# Side-chain replacements in a minibinder against a putative HTH-type transcriptional regulator

The target is a putative HTH-type transcriptional regulator from bacteria.

Target sequence: MDVTGDDLLKMLTALSNPHRLRIVGVLSAERDYVSRLAVRLGMSRPLLHMHLARLEAAGLIEGSLELSADGKAMKFFEVTPFALQLTPQTVAEAVKTLTDAATEK

Starting binder sequence: SARLFRREARRFIRRAERLRRAGDREAIRRLVRTEGSRVARLYRRLYAEAVAALESEESLESTLRRYMSREVVRLIDRAADGFEDAGIPPPF

Predicted structure:
């Protein structure tokens, strides 16, 4: 099933930031929890939270709760098995289902 | 506002640290569910204000800094440690 224009736009928007690309890159190699991810990326927790929220809302990552051996709560994230094929043809097809020419707002 | 968040977060952090040193894990959990919840609500308001003020992707970090000073960020990190130590996921 082809991605809708709105879904394509959402996914591309979520990926249009160097921090979010790096987050996806790191998580694609191995799932990770928020505290370590923040340190590894040199990112404040609120900034990381904002980026993770955008990636999660676009369906590119998923969160889960786990407890460490010493009982600490760890919010893990991992990439979803998303795949995008971007060609002029797939974009042209996705445009057919784009619901609002003013979605740029 | 940020002032109320700082006050409540500092109080929560101090109390959580005392209970952690005492080894009273159940008391820490109760603190997180009460005072921690208040801190979480105040954080969500600051976060929502920053998101509502965001005008572009390029200004994301600068907008966030306007609503969340360096001290607020440090307090968020320390409050998150309290939640995690209690086995409760931080809402931030």
């Amino acid at each position: 099933m082809d991605v809708t224009g709105d879904d394509l736009l959402k996914m591309l928007t979520a990926l249009s930031n160097p921090h979010r690309l790096r987050i996806v890159g790191v998580l694609s190699a191995e799932r990770d929890y928020v505290s370590r991810l923040a340190v590894r990326l040199g990112m404040s927790r609120p900034l990381l939270h904002m980026h993770l929220a955008r990636l999660e809302a676009a369906g590119l990552i998923e969160g889960s709760l786990e407890l460490s051996a010493d009982g600490k709560a760890m919010k893990f994230f991992e990439v979803t098995p998303f795949a995008l094929q971007l060609t002029p043809q797939t974009v042209a097809e996705a445009v057919k289902t784009l619901t609002d020419a003013a979605t740029e707002k | 506002s940020a002032r109320l968040f700082r006050r409540e977060a500092r109080r929560f952090i101090r109390r959580a640290e005392r209970l952690r040193r005492a080894g009273d894990r159940e008391a820490i959990r109760r603190l997180v569910r009460t005072e921690g919840s208040r801190v979480a609500r105040l954080y969500r308001r600051l976060y929502a204000e920053a998101v509502a003020a965001l005008e572009s992707e390029e200004s994301l970090e600068s907008t966030l800094r306007r609503y969340m000073s360096r001290e607020v960020v440090r307090l968020i990190d320390r409050a998150a440690d309290g939640f995690e130590d209690a086995g409760i996921p931080p809402p931030f």

All structures and binding effects described here are model predictions, not experimental findings.

## 1. V73N

Val73, in binder helix 4, rests against target Pro46. The V73N change is predicted to increase the binder's affinity, and the variant becomes the incumbent.

Asn73 only grazes target Ser44 and Pro46. Elsewhere, binder Arg25 loses its hydrogen bond to the backbone of target Asp70, and binder Tyr43 loses its hydrogen bond and packing with target His49. A polar amide may suit the surroundings of the serine, but the contacts do not explain the gain.

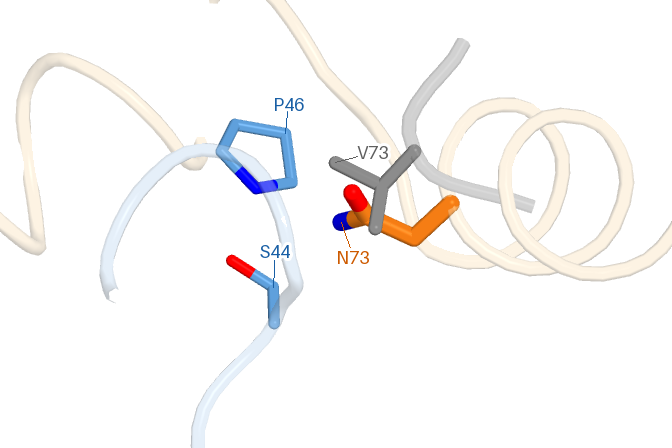
V73N beside target Ser44 and Pro46, with the old side chain gray, the new one orange and target residues blue. Only one of the repeated predictions is pictured each time, with dashes for its possible hydrogen bonds; the text counts only contacts that most of the models share.

## 2. Y47F and M68F

Binder Tyr47, in helix 2, lies against target Pro46 and Met50, while Met68, in a binder loop, touches the same proline. The double mutant should bind more avidly than the incumbent in the model, and both replacements are carried forward.

Each phenylalanine keeps its predecessor's partners. Removing a hydroxyl and exchanging a flexible chain for a ring plausibly suit this nonpolar patch, although neither replacement can be credited alone.

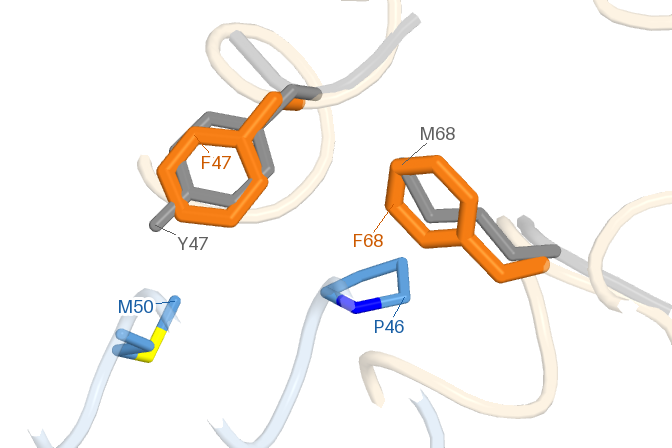
Y47F and M68F with target Pro46 and Met50.

## 3. F92Q

Phe92, the binder's C-terminal residue, hydrogen-bonds through its backbone to target Arg45. Predicted binding strength for the F92Q variant is far lower than for the incumbent, which is retained.

The variant cannot be placed reliably on the target. Since glutamine offers the same backbone atoms, the ring may help hold the terminal loop in position.

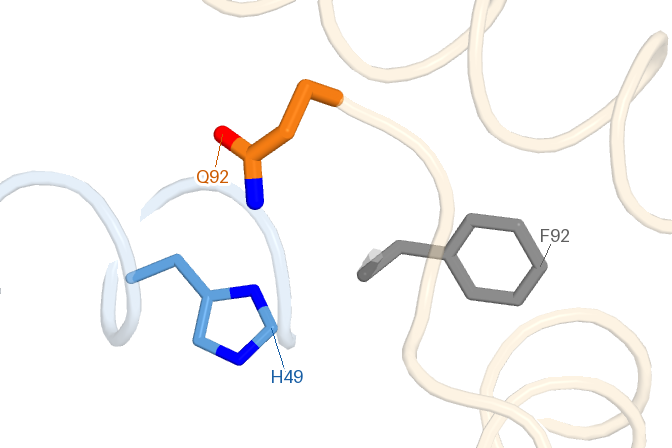
F92Q laid onto the incumbent's pose, near target His49.

## 4. N73V and E84M

Both positions lie in binder helix 4. Asn73 brushes target Ser44 and Pro46. Glu84 hydrogen-bonds to target Ser35, forms a salt bridge with Arg45, lies against Lys72 and Ala73, and shares a backbone hydrogen bond with that alanine. Grafting both replacements onto the incumbent leaves its modelled grip about unchanged, and neither is kept.

Val73 sits against target Ser44 and Pro46, Met84 retains only the backbone bond, and binder Leu54 gains contact with target Met50. The added packing may offset the lost polar interactions.

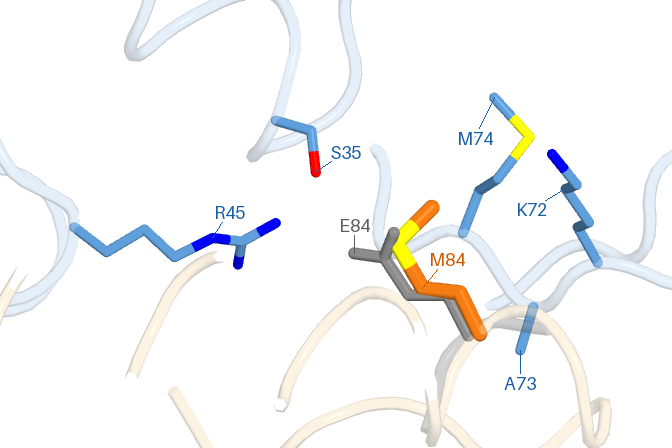
E84M with target Ser35, Arg45, Lys72, Ala73 and Met74.

## 5. V51I and E57S

Binder Val51, in helix 2, touches target Met50. Glu57, in binder helix 3, hydrogen-bonds to target Asn17 and forms salt bridges with Arg20 and Arg54. Together the changes decrease predicted affinity and are dropped.

Ile51 preserves the methionine contact, whereas Ser57 finds no stable partner. Losing a carboxylate between two arginines is the likelier cause, although the variant does not isolate it.

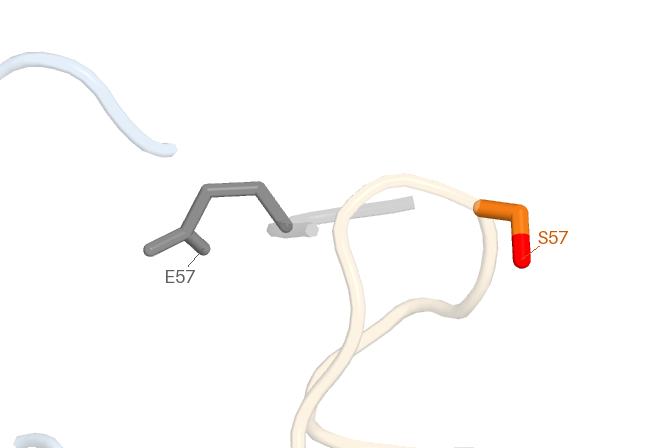
E57S with the earlier binder laid onto the new pose and no target residue near enough to draw.

## 6. E84Y

Binder Glu84 engages target Ser35, Arg45, Lys72 and Ala73. The E84Y mutant is expected to bind less avidly than the incumbent and is set aside.

Tyr84 contacts only target Lys72, giving up the salt bridge and both hydrogen bonds. The bulky ring may keep the two backbones from pairing. A new salt bridge from binder Asp77 to target Arg45 apparently does not compensate.

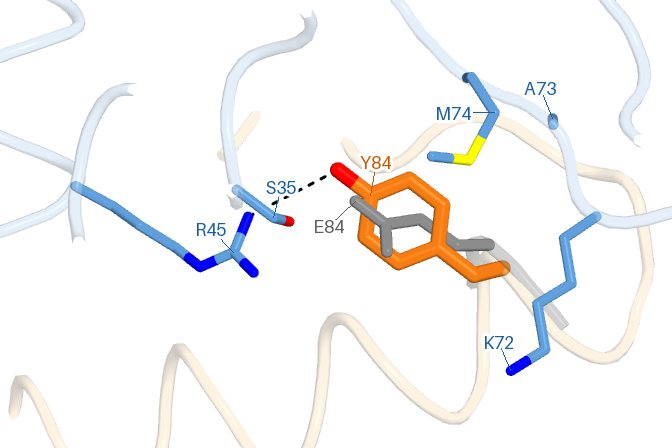
E84Y with target Ser35, Arg45, Lys72, Ala73 and Met74.

## 7. E84I and F92Y

Binder Glu84 and Phe92 both reach target Arg45, and the glutamate also meets Ser35, Lys72 and Ala73. Computed binding strength for this variant is lower than for the incumbent, which stands.

Ile84 touches only target Lys72, while Tyr92 keeps its backbone bond to target Arg45 and adds packing there. Binder Asp77 pairs with that arginine, and binder Pro89 meets target Ala73. The resemblance to E84Y suggests that position 84 accounts for the decline, but the effect of Tyr92 alone is unknown.

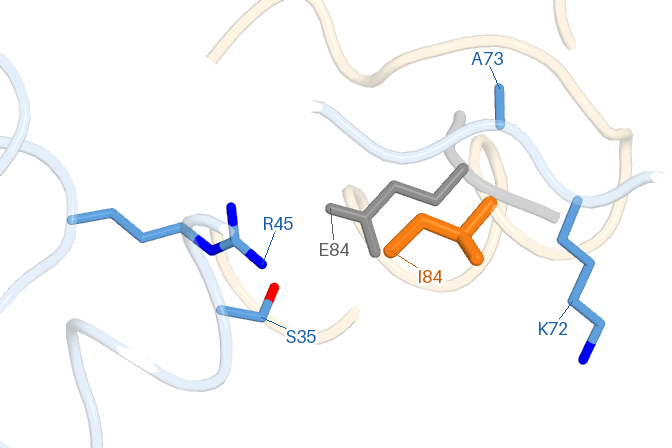
E84I with target Ser35, Arg45, Lys72 and Ala73.

## 8. E61H and N73Y

Glu61, in binder helix 3, leans on target Leu47, and binder Asn73 lightly contacts target Ser44 and Pro46. Introducing both replacements greatly loosens the incumbent's predicted grip, so neither is adopted.

No dependable pose emerges. A tyrosine may be too large for position 73, but the histidine could also be responsible.

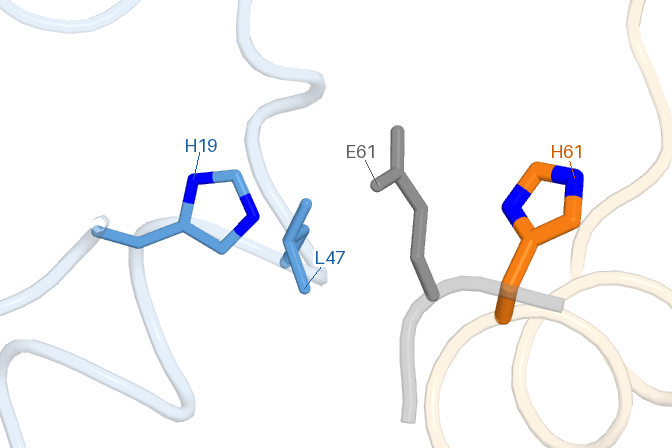
E61H with target His19 and Leu47.

## 9. Y43V

In the incumbent, Tyr43 of helix 2 makes only marginal contact with target Pro46 and His49. The Y43V change sharply decreases computed affinity and is rejected.

Val43 has no lasting contact, and the binder shifts. Its Phe47 moves from target Met50 to Arg45, its Ala50 and Leu54 settle against that methionine, and its Glu57 loses target Asn17 and Arg20. The large ring therefore seems to help set the binder's orientation despite little direct contact.

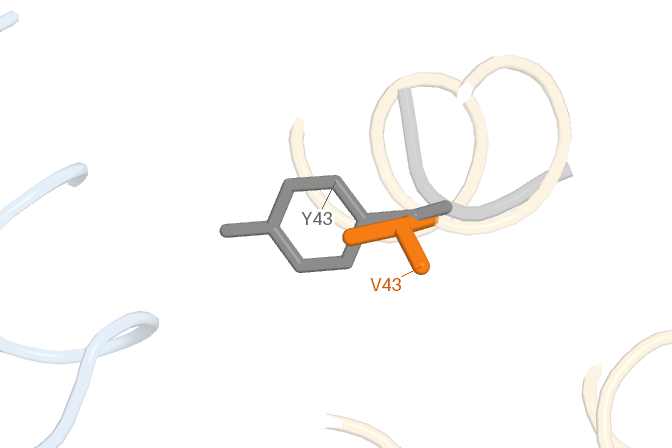
Y43V with the earlier binder laid onto the new pose and no target residue within drawing range.

## 10. E57D and E61A

Binder Glu57 links target Asn17, Arg20 and Arg54, while binder Glu61 rests on target Leu47. The double mutant is predicted to bind far less avidly, leaving the incumbent in place.

Neither shorter side chain maintains a target contact, although binder Asp77 gains a salt bridge to target Arg45. Aspartate preserves the charge but is one methylene shorter, so reach probably matters at position 57. The lost leucine contact may add to the penalty.

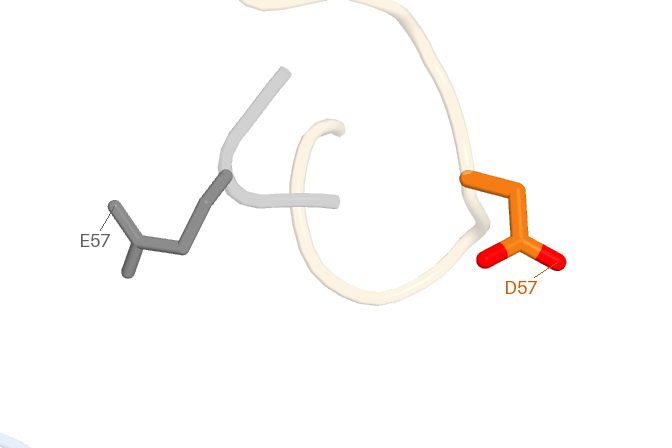
E57D with the earlier binder laid onto the new pose and no target residue close enough to show.

## 11. N73A and E84M

Binder Asn73 skims target Ser44 and Pro46, and binder Glu84 holds target Ser35, Arg45, Lys72 and Ala73. Modelled binding strength for this variant is far below that of the incumbent, and it is discarded.

The binder's new Ala73 just reaches target Ser44, and Met84 again keeps only the backbone bond to the target's Ala73. Variant 4 differs solely in having valine at position 73 and roughly matches the incumbent. Alongside Met84, then, alanine seems too small to supply useful packing against target Pro46.

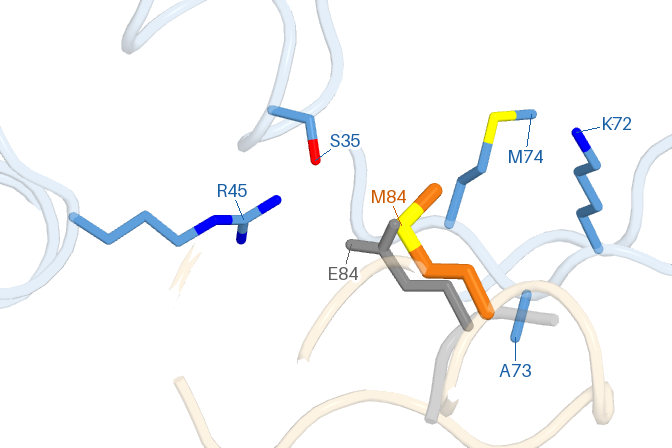
E84M among target Ser35, Arg45, Lys72, Ala73 and Met74.

## 12. F92E

The backbone of binder Phe92 hydrogen-bonds to target Arg45. Grafting F92E onto the incumbent severely loosens its computed grip, and the replacement is not kept.

The model gives no trustworthy bound arrangement. An acid might be expected to suit a nearby arginine, but the result echoes F92Q and again suggests a role for the ring.

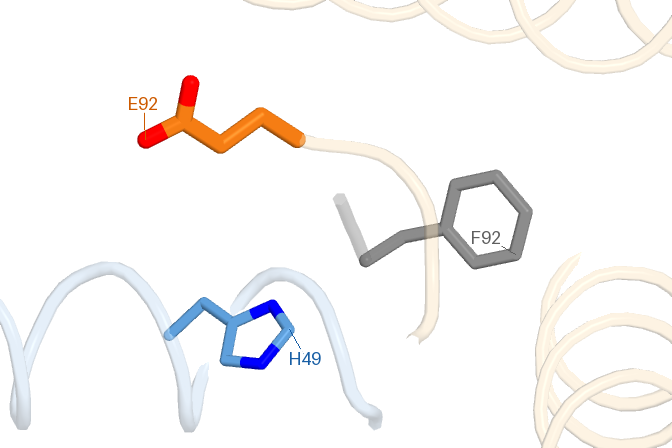
F92E laid onto the incumbent's pose, near target His49.

## 13. N73F

Binder Asn73 has only glancing contact with target Ser44 and Pro46. The N73F change greatly decreases predicted affinity, so asparagine stays.

Phe73 packs more fully against both residues, yet binder Glu57 loses its hydrogen bond to target Asn17, and binder Ile76 comes away from target Arg45. A large ring here may act as a wedge, gaining local contact at the expense of the wider fit.

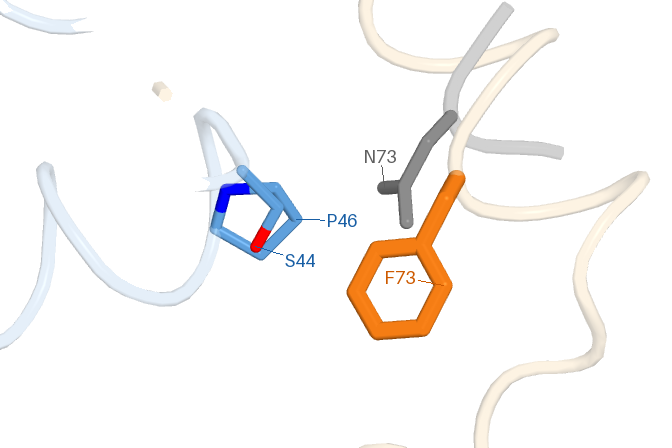
N73F with target Ser44 and Pro46.

## 14. E57L

Binder Glu57 pairs with target Arg20 and Arg54 and hydrogen-bonds to Asn17. The E57L mutant is expected to bind far less avidly than the incumbent and is dropped.

Its position on the target is uncertain. Leucine's side chain can form neither salt bridges nor hydrogen bonds, and this single replacement supports the inference from variants 5 and 10 that the basic site favors glutamate.

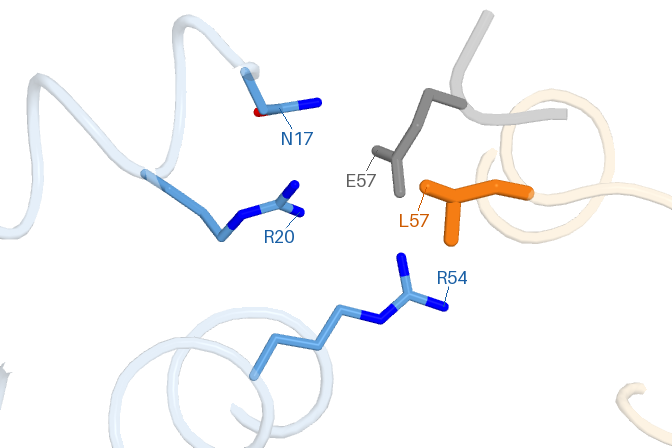
E57L with target Asn17, Arg20 and Arg54.

## 15. A80E

Ala80, in binder helix 4, is in faint contact with target Arg45. Predicted binding strength for the A80E variant is lower than for the incumbent, which is retained.

Glu80 lies along target Arg45 and forms a salt bridge with it, but the backbone bond from binder Phe92 to that arginine disappears. The added acid probably competes for a residue that already has partners.

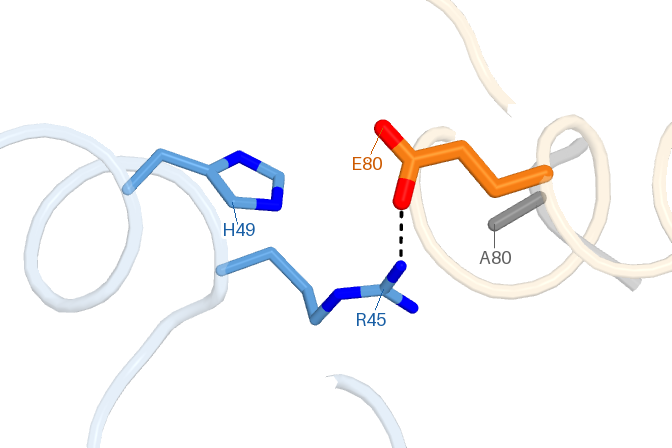
A80E with target Arg45 and His49.

## 16. A86T and F92L

Ala86, in binder helix 4, has no persistent target contact, while binder Phe92 makes its backbone bond to target Arg45. Adding both replacements to the incumbent greatly weakens its modelled grip, and neither goes forward.

No reliable complex is obtained. In light of F92Q and F92E, even a nonpolar side chain may be a poor substitute for the ring, though a contribution from Thr86 cannot be excluded.

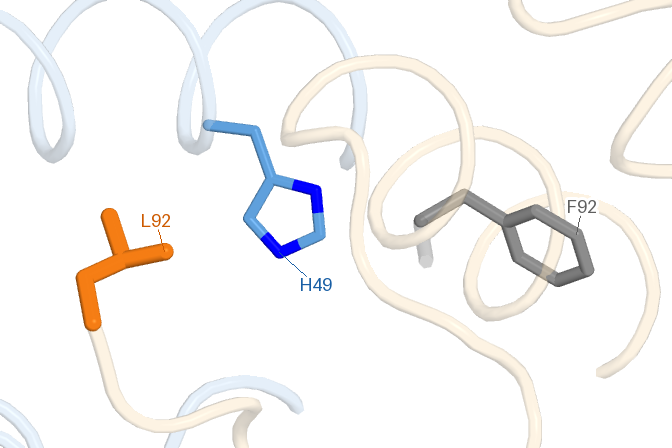
F92L laid onto the incumbent's pose, near target His49.

## 17. F68A and P91H

Both are binder loop positions: Phe68 covers target Pro46, and Pro91 grazes target His49. The paired changes steeply decrease computed affinity, and the incumbent stands.

The variant has no well-defined placement. Alanine may leave a gap beside the target proline, while histidine may free a terminal loop that proline had stiffened. The two effects cannot be separated.

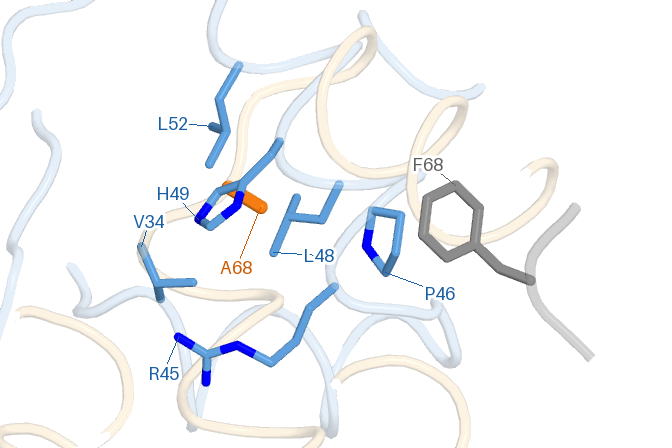
F68A laid onto the incumbent's pose, with target residues including Arg45, Pro46 and His49.

## 18. L60I

Leu60, in binder helix 3, sits against target Leu47, Met50 and His51. The L60I mutant is predicted to bind more avidly than the incumbent and replaces it.

Ile60 keeps target Met50 and His51 but no longer touches Leu47. Its branching near the backbone may fit this surface better, although the contacts alone do not account for the improvement.

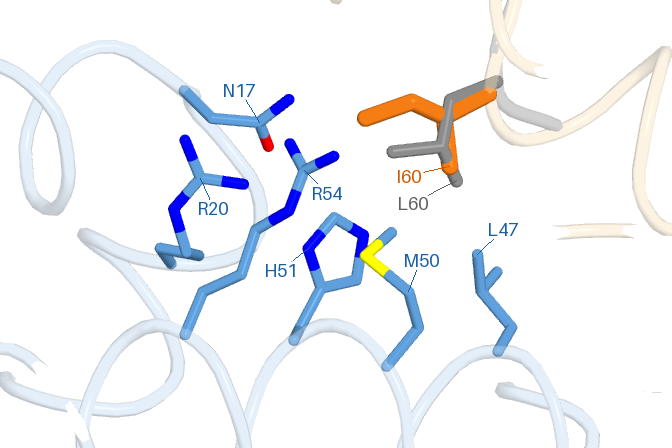
L60I with target residues including Leu47, Met50 and His51.

## The resulting design

The best design carries Y47F, L60I, M68F and V73N. It is predicted to bind far better than the starting binder, and its interface is modelled with confidence.

Final binder sequence: SARLFRREARRFIRRAERLRRAGDREAIRRLVRTEGSRVARLYRRLFAEAVAALESEESIESTLRRYFSREVNRLIDRAADGFEDAGIPPPF

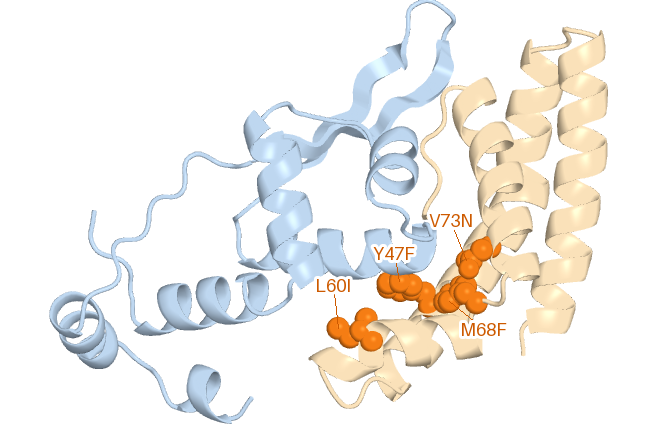
The final complex, with the target pale blue, the binder pale orange and side chains that differ from the start as orange spheres.

## What the predictions favor

The predictions favor largely nonpolar cover over the target's helical surface from Pro46 to His51. Binder Phe47, Ile60, Leu64, Phe68 and Ile76 supply it, with Glu61 resting on target Leu47. Binder Tyr43 appears to steady the pose and, in the final design, hydrogen-bonds to target His49.

Around this patch, acids meet the target's basic residues. Binder position 57 favors both the charge and the length of glutamate, reaching target Asn17, Arg20 and Arg54. Binder Glu84 joins target Ser35, Arg45 and the Ala73 backbone, and the only substitute that holds level is methionine paired with binder Val73. Binder Asp77 and Asp85, neither varied here, pair with target Arg45 and Lys72 respectively.

The models also prefer a medium-sized side chain at binder position 73, particularly asparagine, and an aromatic ring at 92. They argue against rings at 73, tyrosine or isoleucine at 84, an extra acid at 80, shortening or neutralizing Glu57, and trimming the ring at 43 or, less certainly, at 68.